Fitting a nanobody to ribosomal protein bL21

The target is large ribosomal subunit protein bL21 from Gammaproteobacteria, and the binder is a 118-residue nanobody.

Target sequence: MQAIISSGGKQFKVGKGSKINVEKLNLNVGDKIIFDKVLAIIAENSNVIGKPHIEGASVDGKIIEQYRGEKVTIIKFKRRKHYKKKQGHRQNYTRVEILKIKDK

Starting nanobody: QVQLVESGGGLVQPGGSLRLSCVDSRSNFDWDMMNWYRQAPGKERELVAALFDVDKTIYADSVKGRFTISRDNAKNTVYLQMRDLKPEDTAVYYCNLLSESYPGDSPWGQGTQVTVSS

This is the structural model for those sequences.
């Protein structure tokens, strides 16, 4: 069973055991989270798309990492003159492991 | 930097057809899921169709049997073929692409207007 969820204005296709990076959340590693903006449920014999969300559906996750962007170590006065951090992978994010998809 | 360009919208009468296109400007078309969304005035953006796992498709109930999502990887293009259009299909249509390999980066296009006038 898979789901399409929305978090922080972005979409993710997830199944049990999926690991996703969402926009930074102020939570601790090991904390539980519930994604309640479920756009679709994908199952072997049933596919449902929400209007825009599937009422009563949710996805449980666990915080596994809080990632902060890498420090720039090349030239500091160069950093003060010009701001260049636009790489998505180096942005602050929260890594979540998907525990369970609840289709109702 | 990914830029998506939707096109093919327009004004049509009820029962008409349109084919929407979404072109990915990059030369490396490596998305795992390709989605069409729409947003009617005063409503939230809603998922209409998705293409994933090479050739699997899902559709919102309101468009099943009328809309077909497809792709042409050689042209870096995703299509939405719309048939038997109804006034309730009036919306701005957006494509959105997902990658399981690149977490959290889901580009939005600028959208293309579809207006179905009775």
């Amino acid at each position: 069973m898979q789901a399409i969820i929305s978090s922080g204005g972005k979409q993710f296709k997830v199944g049990k055991g999926s690991k996703i990076n969402v926009e930074k959340l102020n939570l601790n590693v090991g904390d539980k989270i519930i994604f309640d903006k479920v756009l679709a449920i994908i199952a072997e014999n049933s596919n449902v798309i929400g209007k825009p969300h599937i009422e009563g559906a949710s996805v449980d996750g666990k915080i596994i990492e809080q990632y902060r962007g890498e420090k720039v170590t090349i030239i500091k006065f160069k950093r003060r003159k010009h701001y260049k951090k636009k790489q998505g992978h180096r942005q602050n994010y929260t890594r979540v492991e998907i525990l369970k998809i609840k289709d109702k | 930097q990914v830029q998506l360009v939707e096109s093919g919208g327009g004004l049509v009468q009820p029962g008409g057809s349109l084919r929407l296109s979404c072109v990915d400007s990059r030369s490396n078309f490596d998305w795992d899921m390709m989605n069409w969304y729409r947003q009617a005035p005063g409503k939230e953006r809603e998922l209409v169709a998705a293409l994933f796992d090479v050739d699997k498709t899902i559709y919102a109930d309101s468009v099943k049997g009328r809309f077909t999502i497809s792709r042409d990887n050689a042209k870096n293009t995703v299509y939405l073929q719309m048939r038997d259009l109804k006034p309730e299909d009036t919306a701005v249509y957006y494509c959105n692409l997902l990658s399981e390999s690149y977490p959290g980066d889901s580009p939005w296009g600028q959208g293309t207007q579809v207006t179905v006038s009775s």

Residues are numbered sequentially along each chain, without an antibody numbering scheme. All structures and binding outcomes here are computed, not measured.

The starting design leans on both its framework and its CDR loops. Framework residues Y37 and W108 rest against target Q11, with Y37 also reaching L39. Binder L47 and A60 cover target I49, while binder E44 and E46 lie against target P52. From CDR1, M33 meets target I4 and K13. From CDR2, F52 sits on target I42, I58 spans target I42, N47 and I49, and D53 forms a salt bridge with target K13. CDR3 contributes L98, against target Q11.

Each step mutates the baseline, meaning the best design so far, and is compared with it.

Step 1. Problem: What does L98K do in CDR3? Solution: Predicted affinity falls, and the baseline stays. Leucine packs against target Q11, whereas lysine hydrogen-bonds to that residue's backbone. The new bond may not repay the cost of losing a hydrophobic contact and bringing positive charge near target K10 and K13.

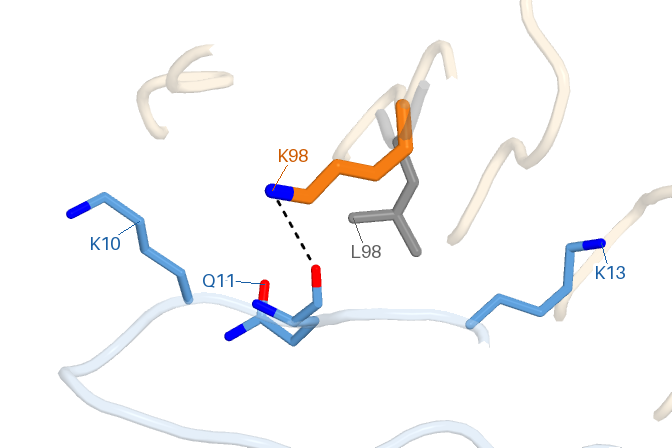
L98K beside target K10, Q11 and K13, with the old side chain gray, the new one orange and target residues blue. Dashes in these pictures mark polar contacts in a single prediction; a bond that most other predictions lack is treated as absent in the text.

Step 2. Problem: How does M33D in CDR1 fare? Solution: It comes out ahead in the prediction and becomes the baseline. Methionine lies against target I4 and K13, while aspartate only grazes K13. The pose shifts, however: binder L98 now reaches target I4 and K13, and binder S99 forms a backbone-to-backbone hydrogen bond with target Q11. The shorter side chain probably lets CDR3 settle closer, and its negative charge may suit the neighboring lysine.

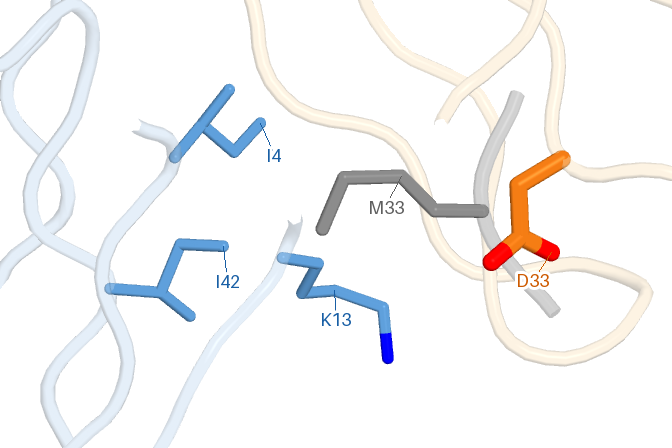
M33D with target I4, K13 and I42.

Step 3. Problem: What happens with Y102F, which removes a hydroxyl from CDR3? Solution: The prediction is essentially unchanged, so tyrosine stays. The ring trades contact with target I74 for N21 and Y93, and binder P103 picks up target V22. These two arrangements appear about equally acceptable.

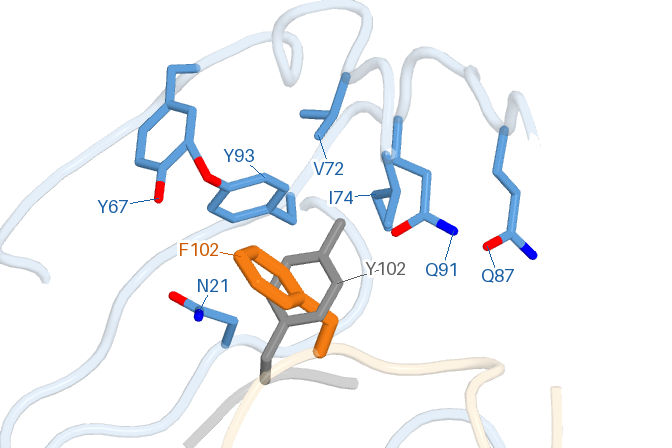
Y102F among target residues including N21, I74 and Y93.

Step 4. Problem: What is the effect of F52N in CDR2? Solution: The variant is expected to be a much weaker binder and is dropped. Phenylalanine rests on target K13 and I42, but with asparagine the calculation finds no reliable pose. A small polar group is plausibly a poor cover for the isoleucine and the hydrocarbon stem of the lysine.

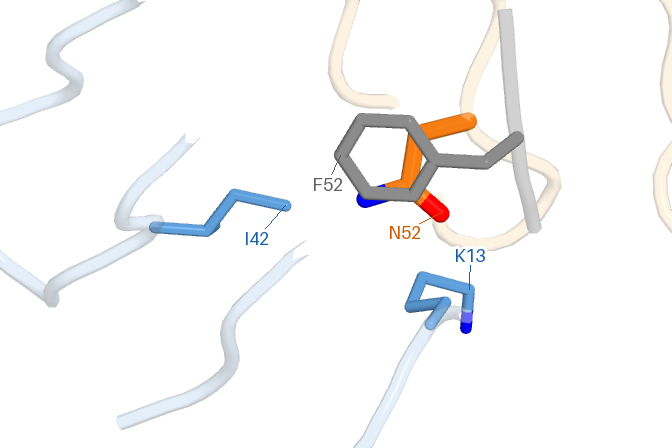
F52N near target K13 and I42, with the variant laid onto the earlier design's pose.

Step 5. Problem: Where does S101E in CDR3 lead? Solution: Predicted affinity rises, and the new baseline carries both M33D and S101E. Serine already hydrogen-bonds through its backbone to target N21. Glutamate keeps that link, pairs with the backbone of N21 too, and forms a salt bridge with target R95. Binder S99 also gains a backbone pairing with target K13, and binder P103 meets target F12. The long acidic side chain seems to anchor the loop, helping its neighbors line up along the target's strands.

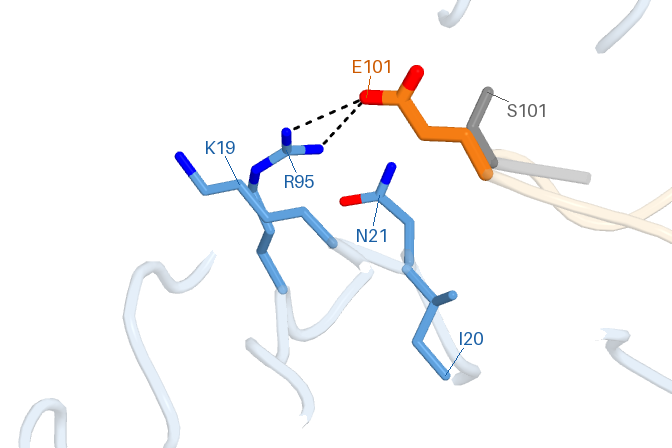
S101E with target K19, I20, N21 and R95.

Step 6. Problem: What does Y102F do with glutamate now next door? Solution: It is level with the baseline in the prediction and is not kept. Tyrosine now touches target N21, V72 and I74, while phenylalanine retains only N21. Neither the hydroxyl nor the ring's exact placement appears to matter much.

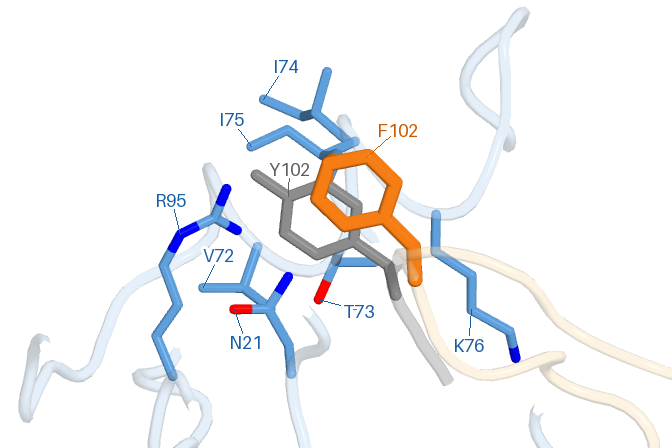
Y102F with target residues including N21, V72 and I74.

Step 7. Problem: How does N96Y, at the base of CDR3, compare? Solution: The calculation strongly disfavors it, and asparagine stays. Asparagine only brushes target Q11, whereas tyrosine packs against it and hydrogen-bonds to its backbone. But the pose moves. Although binder D33 gains a salt bridge with target K13, binder L98 loses target F12 and binder Y102 loses target N21. The bulky ring probably makes its own contacts at the expense of the loop's overall fit.

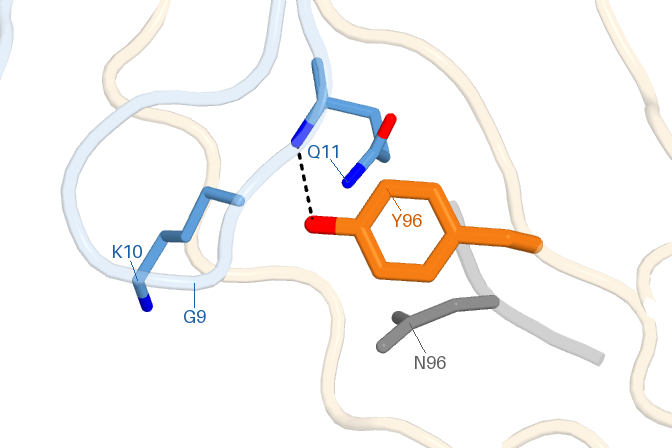
N96Y next to target G9, K10 and Q11.

Step 8. Problem: What comes of adding a side chain to CDR3 with G104Q? Solution: Predicted affinity holds steady, and glycine is retained. Glycine's backbone hydrogen-bonds to target K10, while glutamine bonds to target Y83 instead. This looks like an even exchange of polar contacts.

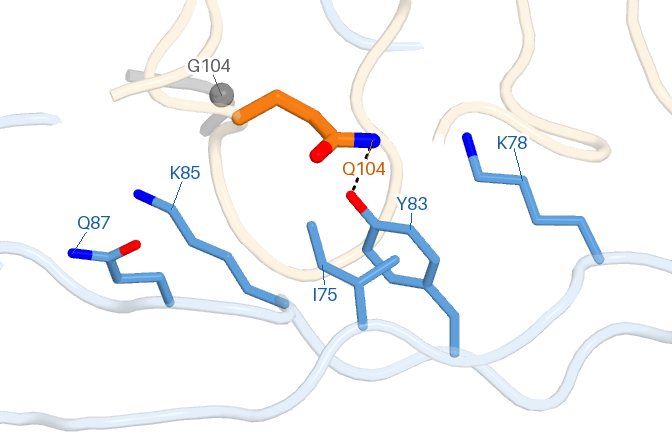
G104Q near target residues including K78, Y83 and K85.

Step 9. Problem: What does Y102A do to the CDR3 loop? Solution: The variant comes out behind in the prediction and is set aside. Of tyrosine's contacts with target N21, V72 and I74, alanine keeps only I74. Neighboring binder E101 loses its salt bridge to target R95 and part of its hydrogen bonding to N21, though binder V54 gains contact with target R80. Since phenylalanine is tolerated, the ring's bulk may be what holds this stretch in position.

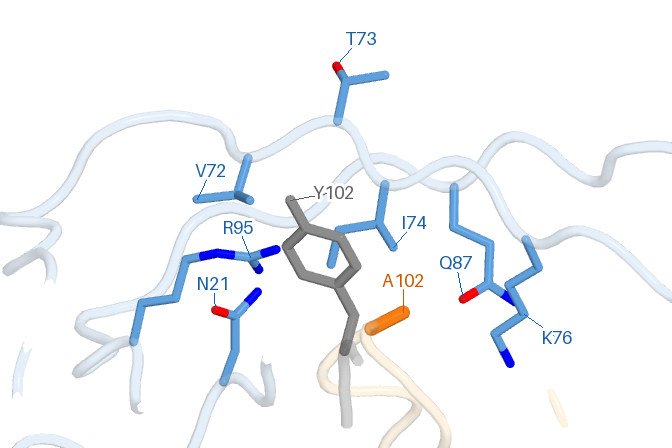
Y102A with target residues including N21, V72, I74 and R95.

Step 10. Problem: How does F52N fare on the present baseline? Solution: Predicted affinity drops sharply, so phenylalanine stays. Asparagine gives up the ring's contact with target I42 and scarcely reaches K13, and the salt bridge between binder D53 and target K13 disappears. This suggests that the ring both covers hydrophobic surface and supports the adjacent charge pair.

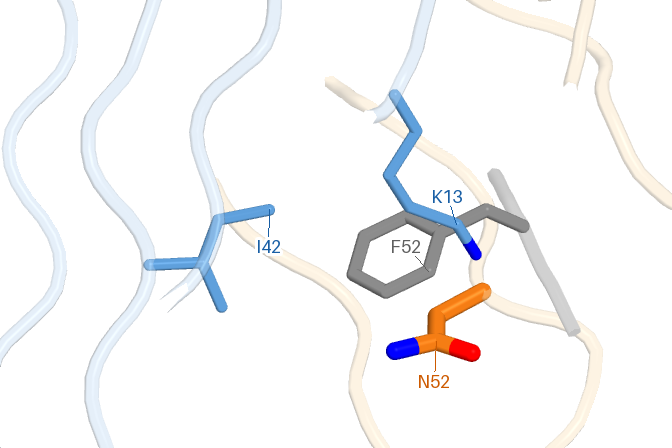
F52N beside target K13 and I42.

Step 11. Problem: What follows from D30S in CDR1? Solution: The calculation shows no real preference, and the baseline stands. Aspartate only skims target K78 and R80, and serine makes no lasting contact. So loose an approach to positive charges apparently contributes little.

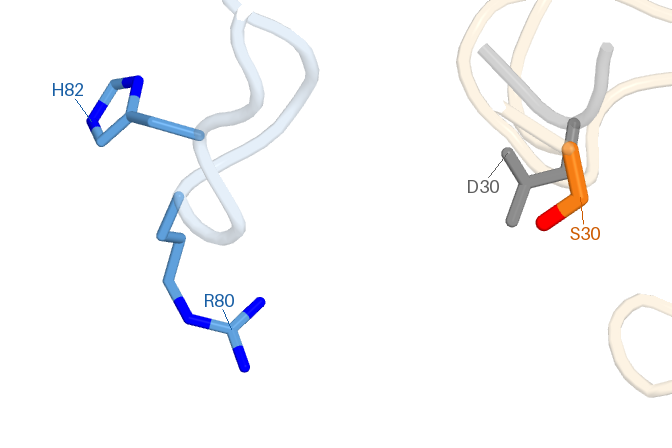
D30S near target R80 and H82.

Step 12. Problem: What about N35K, at the end of CDR1? Solution: It falls far behind in the prediction and is discarded. Asparagine lightly touches target I4, while the lysine variant cannot be placed with confidence. A long, charged side chain may have no room beside that hydrophobic residue, though there are no new contacts to confirm it.

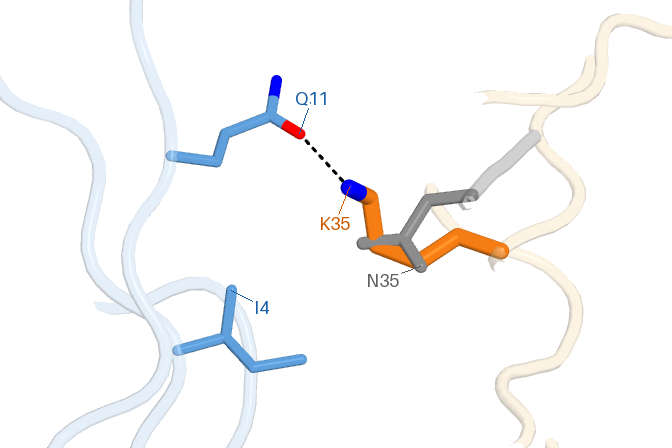
N35K with target I4 and Q11.

Step 13. Problem: What is the result of L98R in CDR3? Solution: The calculation heavily disfavors it, and leucine remains. By now leucine nestles among target I4, Q11, F12 and K13, and with arginine no dependable pose emerges. Together with L98K, this suggests that the site suits a compact hydrophobic group better than a long positive one.

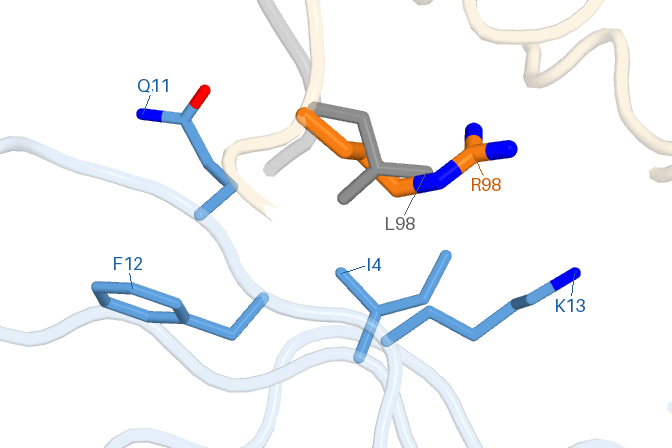
L98R with target I4, Q11, F12 and K13.

Step 14. Problem: How does CDR3 respond to P103V? Solution: The variant is expected to be a weaker binder, so proline is kept. Proline fits against target K10, F12, N21 and Y93, but valine just grazes Y93. Binder L98 loses target F12, and the backbone pairings of binder S99 with target K13 and binder E101 with target N21 go too, although S99 gains a bond to the target's Q11 backbone. Proline's rigid ring probably sets the loop shape on which those pairings depend.

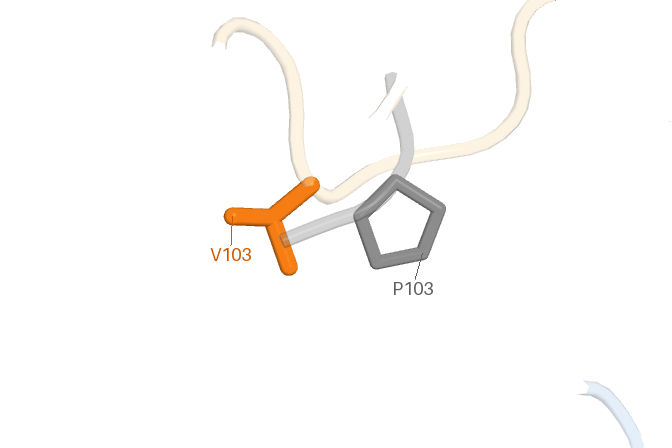
P103V with the old binder laid onto the new pose and no target residue close enough to draw.

Step 15. Problem: What does S99I change in CDR3? Solution: Predicted binding is much the same, and the mutation is not carried forward. Like serine, isoleucine pairs with the backbone of target Q11 and K13 and touches F12. It adds packing on target K10, while binder Y37 loses its hydrogen bond to target Q11. This position seems to work mainly through its backbone.

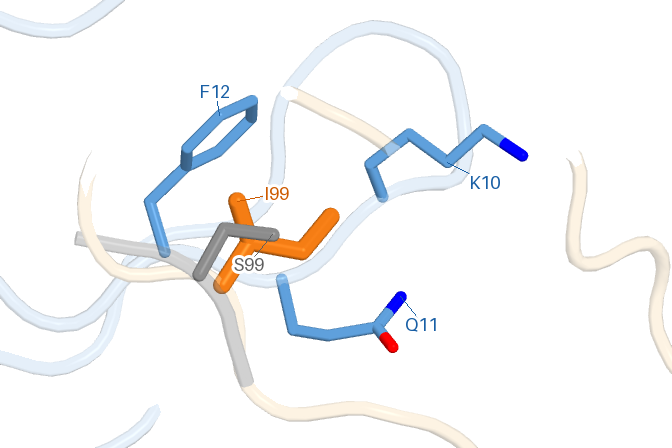
S99I alongside target K10, Q11 and F12.

Step 16. Problem: What happens when F52Y adds a hydroxyl to CDR2? Solution: The two designs are about even in the prediction, so phenylalanine stays. Either ring lies against target K13 and I42. Set beside F52N, this points to the aromatic ring as the useful feature.

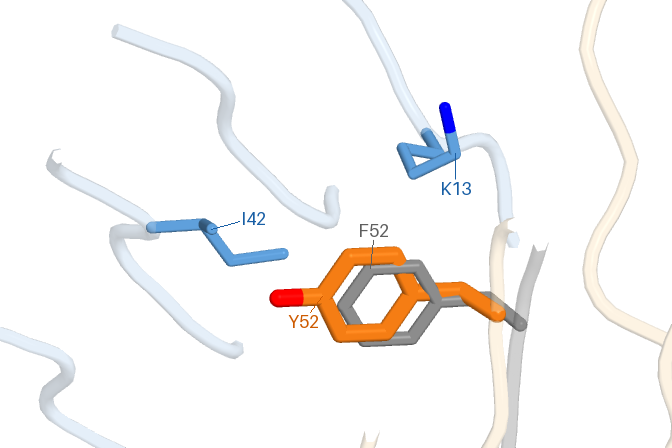
F52Y with target K13 and I42.

Step 17. Problem: How does N28S in CDR1 compare? Solution: Predicted affinity hardly moves, and the baseline is unchanged. Asparagine has only a glancing contact with target K85, and serine has no steady partner. Binder V54 picks up target R80 without evident benefit. Position 28 appears peripheral.

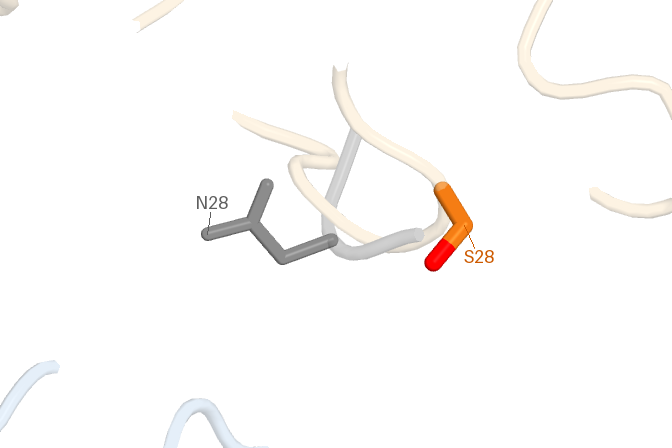
N28S with the old binder laid onto the new pose and no target residue near enough to draw.

Step 18. Problem: What does S106E do in CDR3? Solution: It is disfavored by the calculation and is not adopted. Serine's backbone hydrogen-bonds to target K10, whereas glutamate loses that bond and only brushes target K10 and K76. With no salt bridge formed, the nearby positive charges apparently do not make up for the loss.

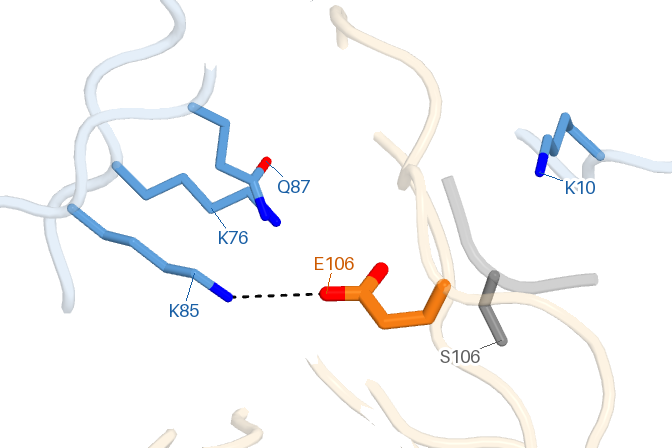
S106E among target K10, K76, K85 and Q87.

The best design overall is the baseline from step 5, carrying M33D and S101E. It is expected to be a stronger binder than the starting nanobody, although its modelled interface is only moderately confident.

Final nanobody: QVQLVESGGGLVQPGGSLRLSCVDSRSNFDWDDMNWYRQAPGKERELVAALFDVDKTIYADSVKGRFTISRDNAKNTVYLQMRDLKPEDTAVYYCNLLSEEYPGDSPWGQGTQVTVSS

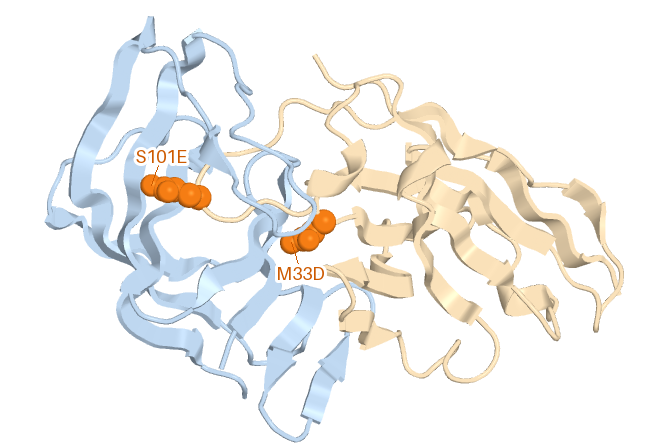
The final complex, with the target pale blue, the binder pale orange and side chains that differ from the start as orange spheres.

What does bL21 want from a binder? The predictions favor a CDR3 that lies along the target's strands, with binder position 99 pairing its backbone with target Q11 and K13, and position 101 with target N21. Around those bonds, they favor leucine at binder 98 against target I4 and F12, an aromatic ring at 102 and proline at 103. In CDR2 they favor phenylalanine or tyrosine at 52, covering target K13 and I42. Binder L47, I58 and A60 also cover target I49 in the model, but no step tests them.

Acidic side chains are favored in particular places: glutamate at binder 101, where it reaches target R95, and aspartate at 33, where its smaller size may matter as much as its charge. Merely being near a lysine seems insufficient, as positions 30 and 106 suggest. The predictions argue against positive charge at binder 35 or 98, a bulky ring at 96, glutamate at 106, and giving up the rings at 52, 102 or 103. Above all, they favor side chains that preserve CDR3's fit against the target.